# Fitting a helical minibinder to a PsbP C-terminal domain-containing protein

This site on a PsbP C-terminal domain-containing protein from Pedobacter asks a binder to cover two different surfaces at once. One is a sheet rich in glycine, alanine, serine and threonine, where buried hydroxyls need partners. The other is a helical wall of phenylalanines and aliphatic residues with an acidic rim.

Target sequence: MLVSVSLNLKAQTSWYRVKLGDSISVAFPKMPGKGAGRSYGCKDSTGVVFAASVSEIAKAINFDIATFDSVVVEQDFAKDFLEGFKPSMPNYNFGPVSISDLTGKVSYQIEGKSELDKSKVYFIAIFIDGTAYSFTCVLPDGKSVMTKNLFFKSIRIGKS

Starting 85-residue minibinder: DDDDDDDASFRALLRRLRRRRRRGRRGGGSSELRRIFFALIYAQYLLTFLYIRFLKRKGMVSPAESSAALRRFRAWVRRSEREMQ

The two are predicted to dock like this:
């Protein structure tokens, strides 16, 4: 048996972990500021923008949690979300929405590129018990993807 | 009809939120970060509206339930807008 010592590279030890819910958190490369509602975000020294938000969708309208969680599985619902989301970020061309499973939770993934300044946007929504957890990164043209990848990899779901 | 009125009301809400996005802020804050916060709030409202609309279109809620959900949604939006000021 090869004992590969997992070199525990602590590239994110100076990052700031924010708890978004009982079992979900994400780490930011800079101390995040608080935005409107339950949102958090920062811009690093190279101009990369990172943000996350929480919205208790089912609770906000006093409707069933399990039904919401089943609705977000539907392709038509996800496509409607993408089409309705596009106007919030004008000048971006978006690819298709991807629906995936993150540890048994439905997630949406959307990517876009600005025709104006060539920046890229990466958006992930994760749906847990009637609540939407949204994460986004805006990468200026020509910047490394390293911190963007670390941000999304830092999303923790569940007890570990 | 009632579905058309609901859609028009939601589109008017989105146009109002879009106008708030246009106000730039001077003074060293990141306008890009502010725009991204706005897009996230927009996404929250969109998901909520689409959920209500899905339930209505599928007949999973009565007209009374749909109206109550829309009232709660609008109240939630008003609270959120006060926090953005």
């Amino acid at each position: 048996m090869l004992v590969s010592v997992s070199l525990n590279l602590k590239a994110q030890t100076s990052w700031y972990r924010v708890k978004l819910g009982d079992s979900i958190s994400v780490a930011f490369p800079k101390m995040p500021g608080k935005g409107a509602g339950r949102s958090y975000g920062c811009k690093d020294s190279t101009g990369v923008v990172f943000a996350a938000s929480v919205s208790e969708i089912a609770k906000a309208i006093n409707f069933d949690i399990a039904t919401f969680d089943s609705v977000v599985v539907e392709q038509d619902f996800a496509k409607d979300f993408l089409e309705g989301f596009k106007p919030s970020m004008p000048n971006y061309n978006f690819g298709p929405v991807s629906i995936s499973d993150l540890t048994g939770k439905v997630s949406y993934q959307i990517e876009g590129k600005s025709e104006l300044d060539k920046s890229k946007v990466y958006f992930i929504a994760i749906f847990i018990d009637g609540t939407a957890y949204s994460f986004t990164c805006v990468l200026p043209d020509g910047k490394s993807v390293m911190t963007k990848n670390l941000f999304f990899k830092s999303i923790r779901i569940g007890k570990s | 009809d009632d579905d058309d009125d609901d859609d028009a009301s939601f589109r008017a809400l989105l146009r109002r939120l879009r106008r708030r996005r246009r106000r730039g802020r001077r003074g060293g804050g990141s306008s890009e970060l502010r725009r991204i916060f706005f897009a996230l709030i927009y996404a929250q409202y969109l998901l909520t509206f689409l959920y209500i609309r899905f339930l209505k279109r599928k007949g999973m809620v009565s007209p009374a339930e749909s109206s109550a959900a829309l009232r709660r949604f609008r109240a939630w939006v008003r609270r959120s807008e006060r926090e953005m000021q």

The binder's second helix spans both surfaces, while its first and third helices touch the edges. Every structure and binding outcome here comes from prediction, not measurement. Substitutions are always in the binder, and each mutant is compared with the parent sequence, the best design up to that point.

## 1. Leu40His + Tyr51Phe + Ala69Leu + Trp76Phe

Status of this mutant: predicted affinity improved over the parent sequence. In helix 2, His40 occupies the leucine's place on the sheet and adds hydrogen bonds to target Ser53 and Thr136, although binder Gln44 loses its own. Phe51 gives up the tyrosine's backbone hydrogen bonds but stays in the hydrophobic pocket and reaches target Phe77. In helix 3, Leu69 extends from target Ile61 to Phe63, and Phe76 still covers target Ala60.

Better polar pairing and fuller packing are both plausible causes, and neither is isolated. All four substitutions are carried forward.

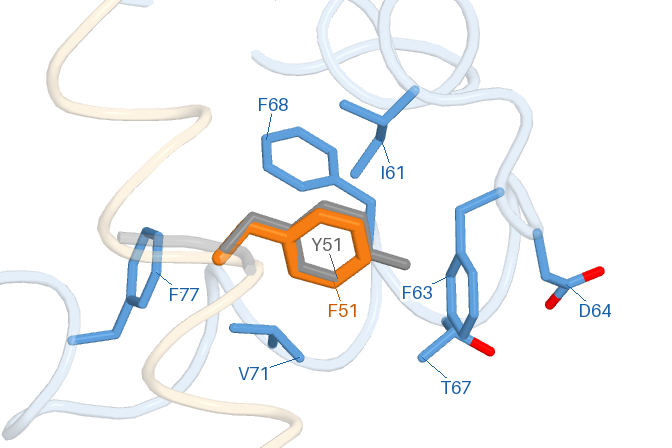
Tyr51Phe among target Ile61, Phe63, Phe68, Val71 and Phe77, with the old side chain gray, the new one orange and target residues blue. Here and below, any dashes link polar atoms that lie close in one sampled model; the text counts only contacts that most of the models share.

## 2. Arg21Ile + Leu33Val + Phe37Asn

On evaluation, this mutant is predicted to bind as strongly as the parent sequence. Val33 keeps target Gly41 and Cys42 but misses Val49. Asn37 retains only target Ser39 from the broad patch under the phenylalanine, and position 21 hardly engages either way. This end of the interface appears to tolerate thinner packing. The parent sequence stays.

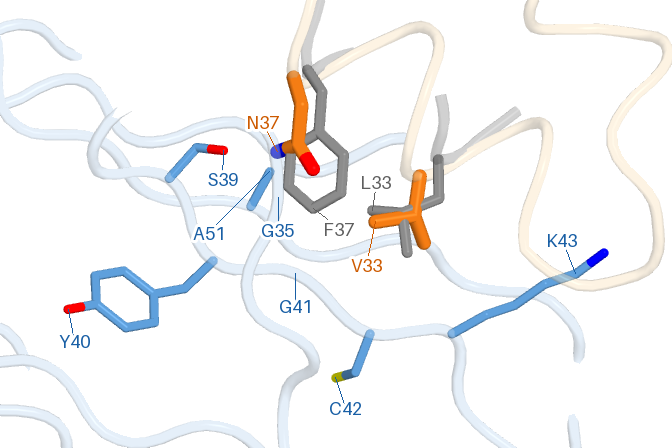
Phe37Asn and Leu33Val beside target Ser39, Tyr40, Gly41 and Cys42.

## 3. Arg18Lys + His40Phe + Gln44Asn

Introduce these substitutions and what you get is no shift in predicted binding. Phe40 covers much the same sheet surface as histidine without bonding to target Ser53 or Thr136, suggesting that those hydrogen bonds are dispensable when a ring fills the space. Asn44 still meets target Ser55, while Lys18 only grazes target Pro87. None is kept.

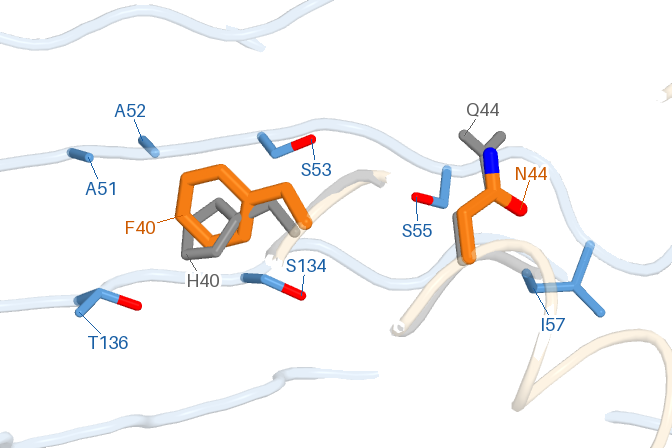
His40Phe and Gln44Asn with target Ala51, Ser53, Ser55 and Thr136.

## 4. Ile52Gln + Arg53Pro + Leu69Glu

With these substitutions applied, binding is predicted to be reduced. Glu69 loses the leucine's contacts with target Ile61 and Phe63, and Gln52 shifts from the first of these to the second. Pro53 removes the salt bridge to target Asp80. Polar groups beside a hydrophobic patch and a proline within helix 2 are both likely liabilities, but their effects cannot be separated. The mutant is dropped.

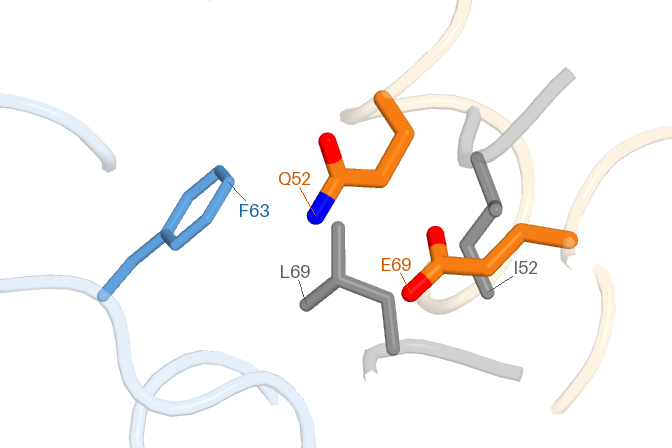
Leu69Glu and Ile52Gln near target Phe63, with the old binder laid onto the new pose.

## 5. Ser30Ala + Phe54Tyr + Phe73Leu

Once these substitutions are in the sequence, affinity is expected to be lower. Tyr54 gains a hydrogen bond to target Glu74 but leaves Phe77, which binder Phe51 also loses. Binder Thr48 and Leu69 shed hydrophobic contacts too. A rim hydrogen bond may be poor compensation for that packing. Positions 30 and 73 had only marginal contacts, though Leu73 could affect the binder's own fold. The parent sequence stays.

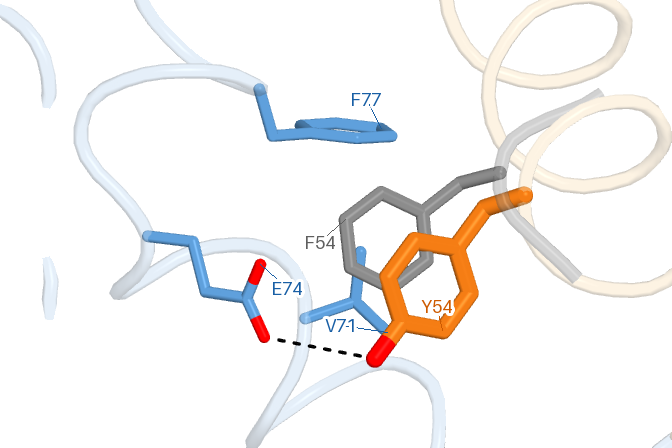
Phe54Tyr beside target Val71, Glu74 and Phe77.

## 6. Arg18Ile + Phe38Gln + Arg72Asp

Status of this mutant: computed affinity retained from the parent sequence. Ile18 rests on target Pro87 as arginine did, so that contact seems to need no charge. Position 38 has no stable contact before or after. Asp72 loses the hydrogen bond to the backbone of target Ile61 and most of the packing there, without evident net cost. Nothing is carried forward.

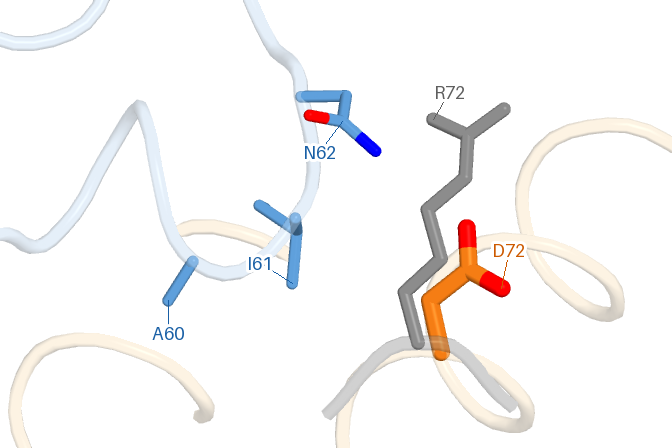
Arg72Asp near target Ala60, Ile61 and Asn62.

## 7. Arg18Glu + Ser30Pro + Phe37Glu + Leu50Glu

As modelled, this mutant binds about as strongly as the parent sequence. Glu37 trades broad packing for a backbone hydrogen bond to target Ala36, while Glu18 and Pro30 make little or no contact. Glu50 leaves target Phe81 and sits near the like charge of target Asp80.

Binder Arg53 loses its salt bridge, but binder Arg57 now pairs with target Asp76 and Asp80, and binder Lys58 with Asp76. These new pairs may offset the losses. The mutant is not adopted.

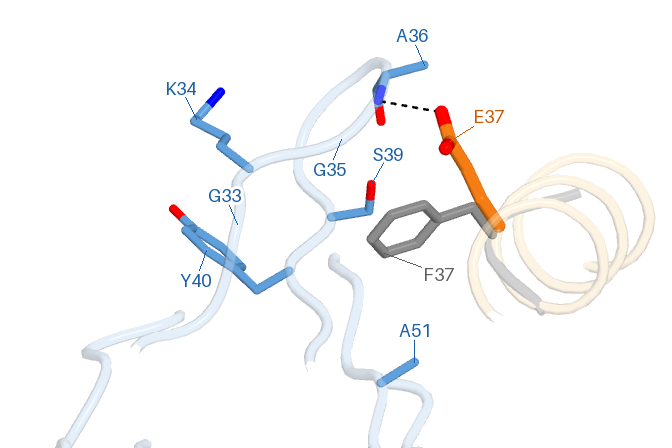
Phe37Glu beside target Gly35, Ala36, Ser39 and Tyr40.

## 8. Arg20Lys + Ile36Val + Gln44Ala + Phe54Trp

Introduce this set and the prediction is no shift in binding. Trp54 keeps target Val71, Glu74 and Phe77 and adds Asp76. Since Tyr54 lost Phe77, holding that contact may matter more than ring size. Val36 keeps target Thr136 and exchanges Met89 and Val138 for Ala51. Ala44 only brushes the surface, and position 20 stays out of the interface. The parent sequence stands.

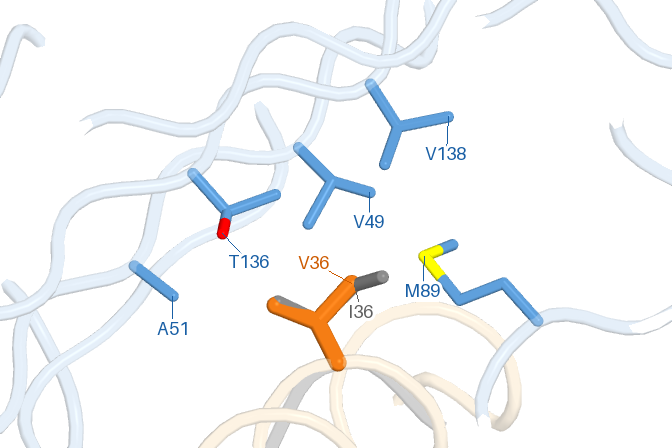
Ile36Val among target Ala51, Met89, Thr136 and Val138.

## 9. Phe38Asn + Ala43Trp + Arg53Tyr

With this set applied, predicted binding is maintained. Trp43 keeps the alanine's contacts with target Phe81 and Phe85, reaches Met89 and Phe123, and hydrogen bonds to Ser88. There is evidently room for a large ring, although binder Leu46 loses target Phe85. Tyr53 gives up the salt bridge to target Asp80, and position 38 remains unengaged. Gains and losses may cancel, and none of the three is kept.

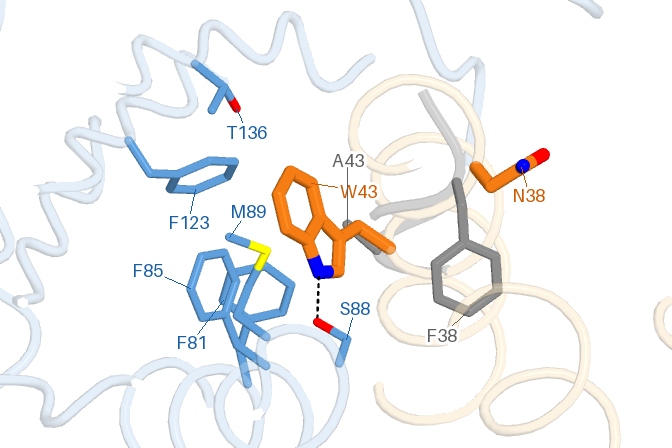
Ala43Trp and Phe38Asn with target Phe81, Phe85, Ser88, Met89 and Phe123.

## 10. Leu33Met + Leu50Phe + Leu55Ala + Leu69Met

Once these substitutions are in place, computed affinity is unchanged. Phe50 preserves contact with target Phe77, Asp80 and Phe81, and Met69 with target Ile61 and Phe63, so both positions seem to accept other hydrophobic shapes. Met33 misses target Val49, Ala55 falls short of target Phe63, and the salt bridge from binder Arg53 again disappears without a net penalty. The parent sequence stays.

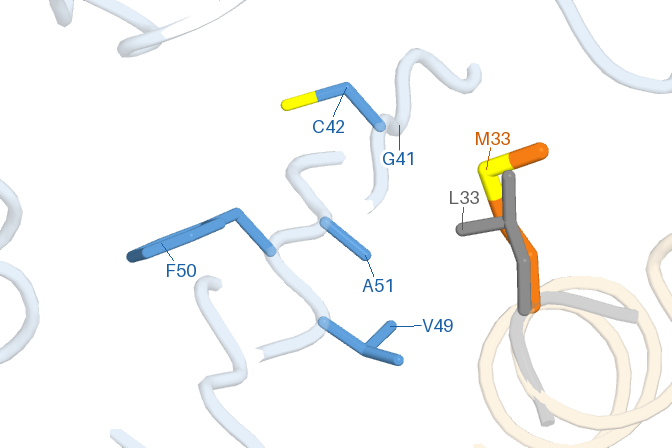
Leu33Met beside target Gly41, Cys42 and Val49.

## 11. Arg18Ile + Tyr42Glu + Arg72Gln

Status of this mutant: predicted affinity improved over the parent sequence. Glu42 hydrogen bonds to target Ser88, replacing the tyrosine's bond to the backbone of target Gly84. Ile18 stays on target Pro87, and Gln72 rests against target Ile61 without the arginine's hydrogen bond.

A carboxylate suits a serine hydroxyl, and Ile18 has already appeared in a neutral mutant, so Glu42 is a plausible contributor, though it is not tested alone. All three substitutions join the parent sequence.

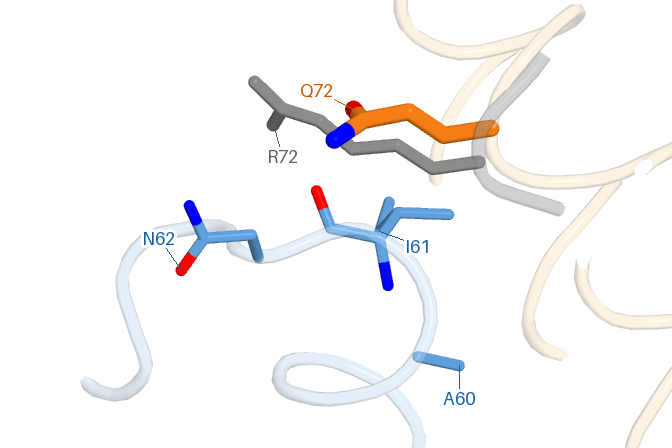
Arg72Gln near target Ala60, Ile61 and Asn62.

## 12. Glu32Ala + Leu33Ile + Arg57Gln + Val61Asn

On evaluation, this mutant is predicted to bind far more weakly than the parent sequence. Ala32 and Ile33 together nearly uncover target Val49. At the other end, Asn61 in the binder's loop keeps only a trace of the valine's contact with target Phe63, and Gln57 loses a faint contact with target Asp80. Loosening both ends of helix 2 may contribute, but these modest changes do not fully explain so large a drop. The mutant is discarded.

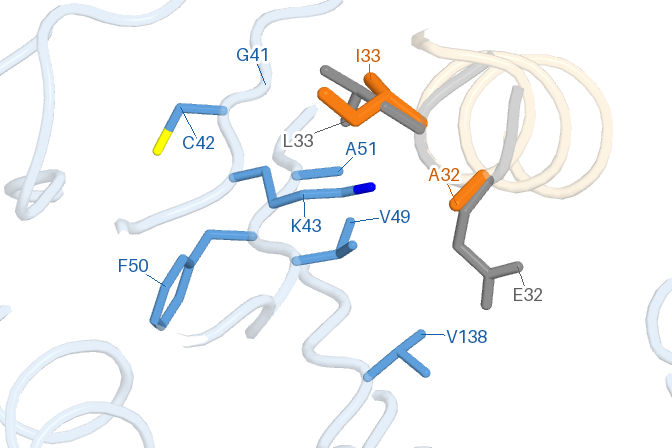
Leu33Ile and Glu32Ala beside target Gly41, Cys42 and Val49.

## 13. Phe37Tyr + Ile41Leu + Leu47Arg + Phe51Pro

Introduce these four and what you get is a steep decline in predicted binding. The mutant cannot be placed reliably on the target, so only the old contacts offer guidance. Leu47 lies against target Ile57, Phe77, Phe81 and Phe127, and Phe51 fills the neighboring pocket. Burying a charge and putting proline in the helix are likelier causes than the conservative changes at 37 and 41, near the sheet's edge. None is retained.

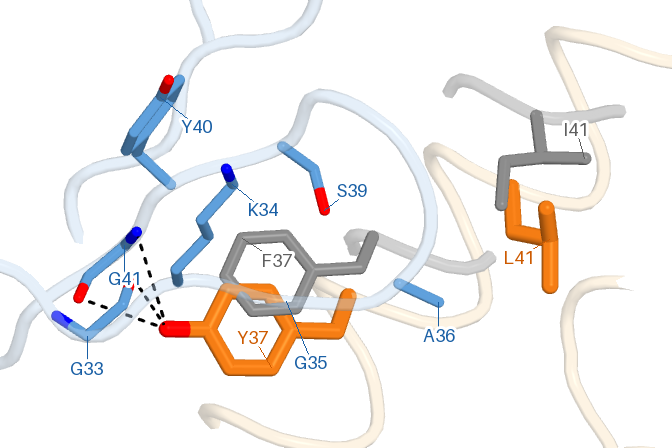
Phe37Tyr and Ile41Leu with target Gly35, Ala36, Ser39 and Tyr40.

## 14. Phe37Asn + Leu46Val + Phe51Leu + Gln72Lys

With these substitutions applied, binding is expected to be maintained. Leu51 keeps target Phe63, Phe68 and Val71 while losing Ile61 and Thr67. Val46 keeps target Phe81 and Gly84 but loses Phe85. Smaller hydrophobic side chains apparently suffice at both positions. Asn37 again contacts only target Ser39, and Lys72 stays on target Ile61. The parent sequence is unchanged.

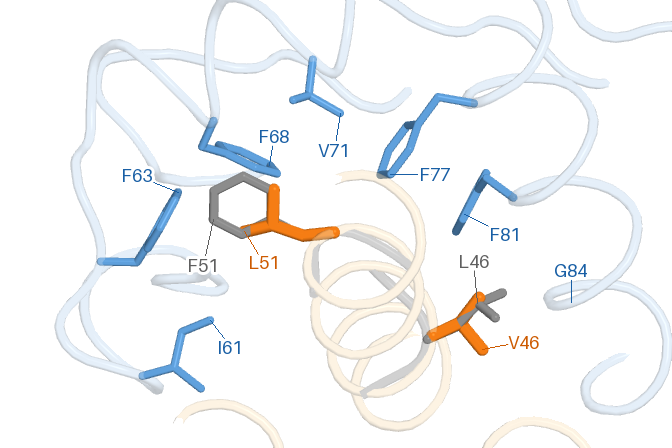
Phe51Leu and Leu46Val among target Phe63, Phe68, Val71, Phe81 and Gly84.

## 15. Leu14Gln + Ile18Lys + Leu46Asp + Phe51Glu

Once this set is in the sequence, modelled affinity is lower. Asp46 loses target Phe81 and Phe85, while Glu51 puts a carboxylate against target Phe68, Val71 and Phe77. Given the tolerance for valine and leucine at these positions, the cost of stripping water from charged groups is a likely explanation. At the edge, Gln14 loses a slight contact and Lys18 bonds to the backbone of target Pro87. The mutant is dropped.

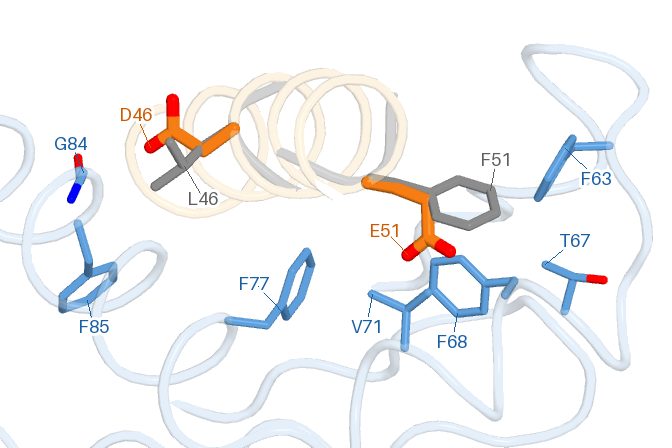
Phe51Glu and Leu46Asp among target Phe68, Val71, Phe77, Gly84 and Phe85.

## 16. Met60Val + Glu65Gln + Gln72Arg

Status of this mutant: predicted affinity retained from the parent sequence. Arg72 restores the hydrogen bond to the backbone of target Ile61, which again appears to count for little. Val60 loses a glancing contact with target Thr67, and position 65 has no stable partner either way. The parent sequence stays.

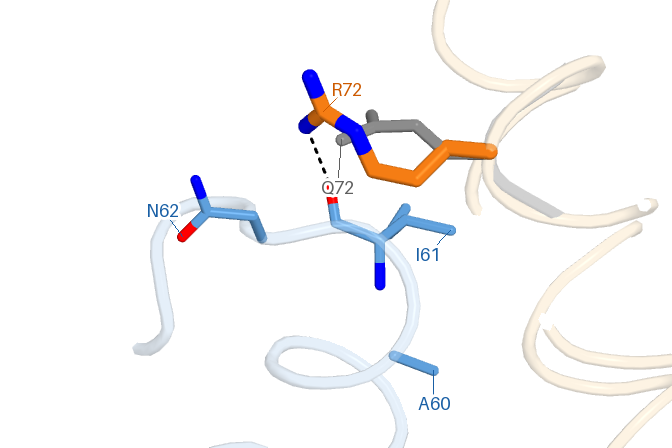
Gln72Arg near target Ala60, Ile61 and Asn62.

## The resulting design and what the target wants

The best design by prediction is mutant 11, which differs from the start by Arg18Ile + Leu40His + Tyr42Glu + Tyr51Phe + Ala69Leu + Arg72Gln + Trp76Phe and has a confidently modelled interface.

Final sequence: DDDDDDDASFRALLRRLIRRRRRGRRGGGSSELRRIFFAHIEAQYLLTFLFIRFLKRKGMVSPAESSALLRQFRAFVRRSEREMQ

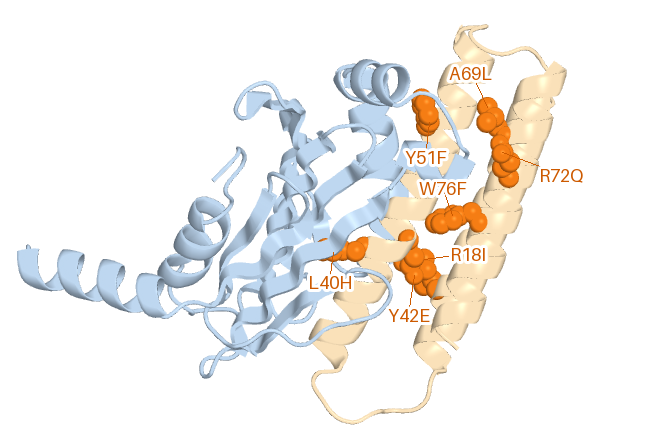
The final complex, with the target pale blue, the binder pale orange and side chains that differ from the start as orange spheres.

The predictions favor an unbroken second helix with hydrophobic side chains at 46, 47 and 51 against the target's phenylalanine-rich wall, and a ring at 54 that holds target Phe77. They also favor nonpolar residues at binder positions 52, 61 and 69 around target Ile61 and Phe63, and continued cover of target Val49 from position 32 or 33. Over the sheet, position 40 accepts histidine or phenylalanine, while glutamate at 42 offers a partner for target Ser88. Binder positions 18, 37, 44 and 72 are permissive, position 43 has spare room, and the salt bridge from 53 appears optional.

Because the substitutions come in groups, these preferences are inferences. The predictions argue against proline within helix 2, charge at 46, 47, 51 or 69, trading hydrophobic packing for a rim hydrogen bond, and loosening both ends of the interface at once.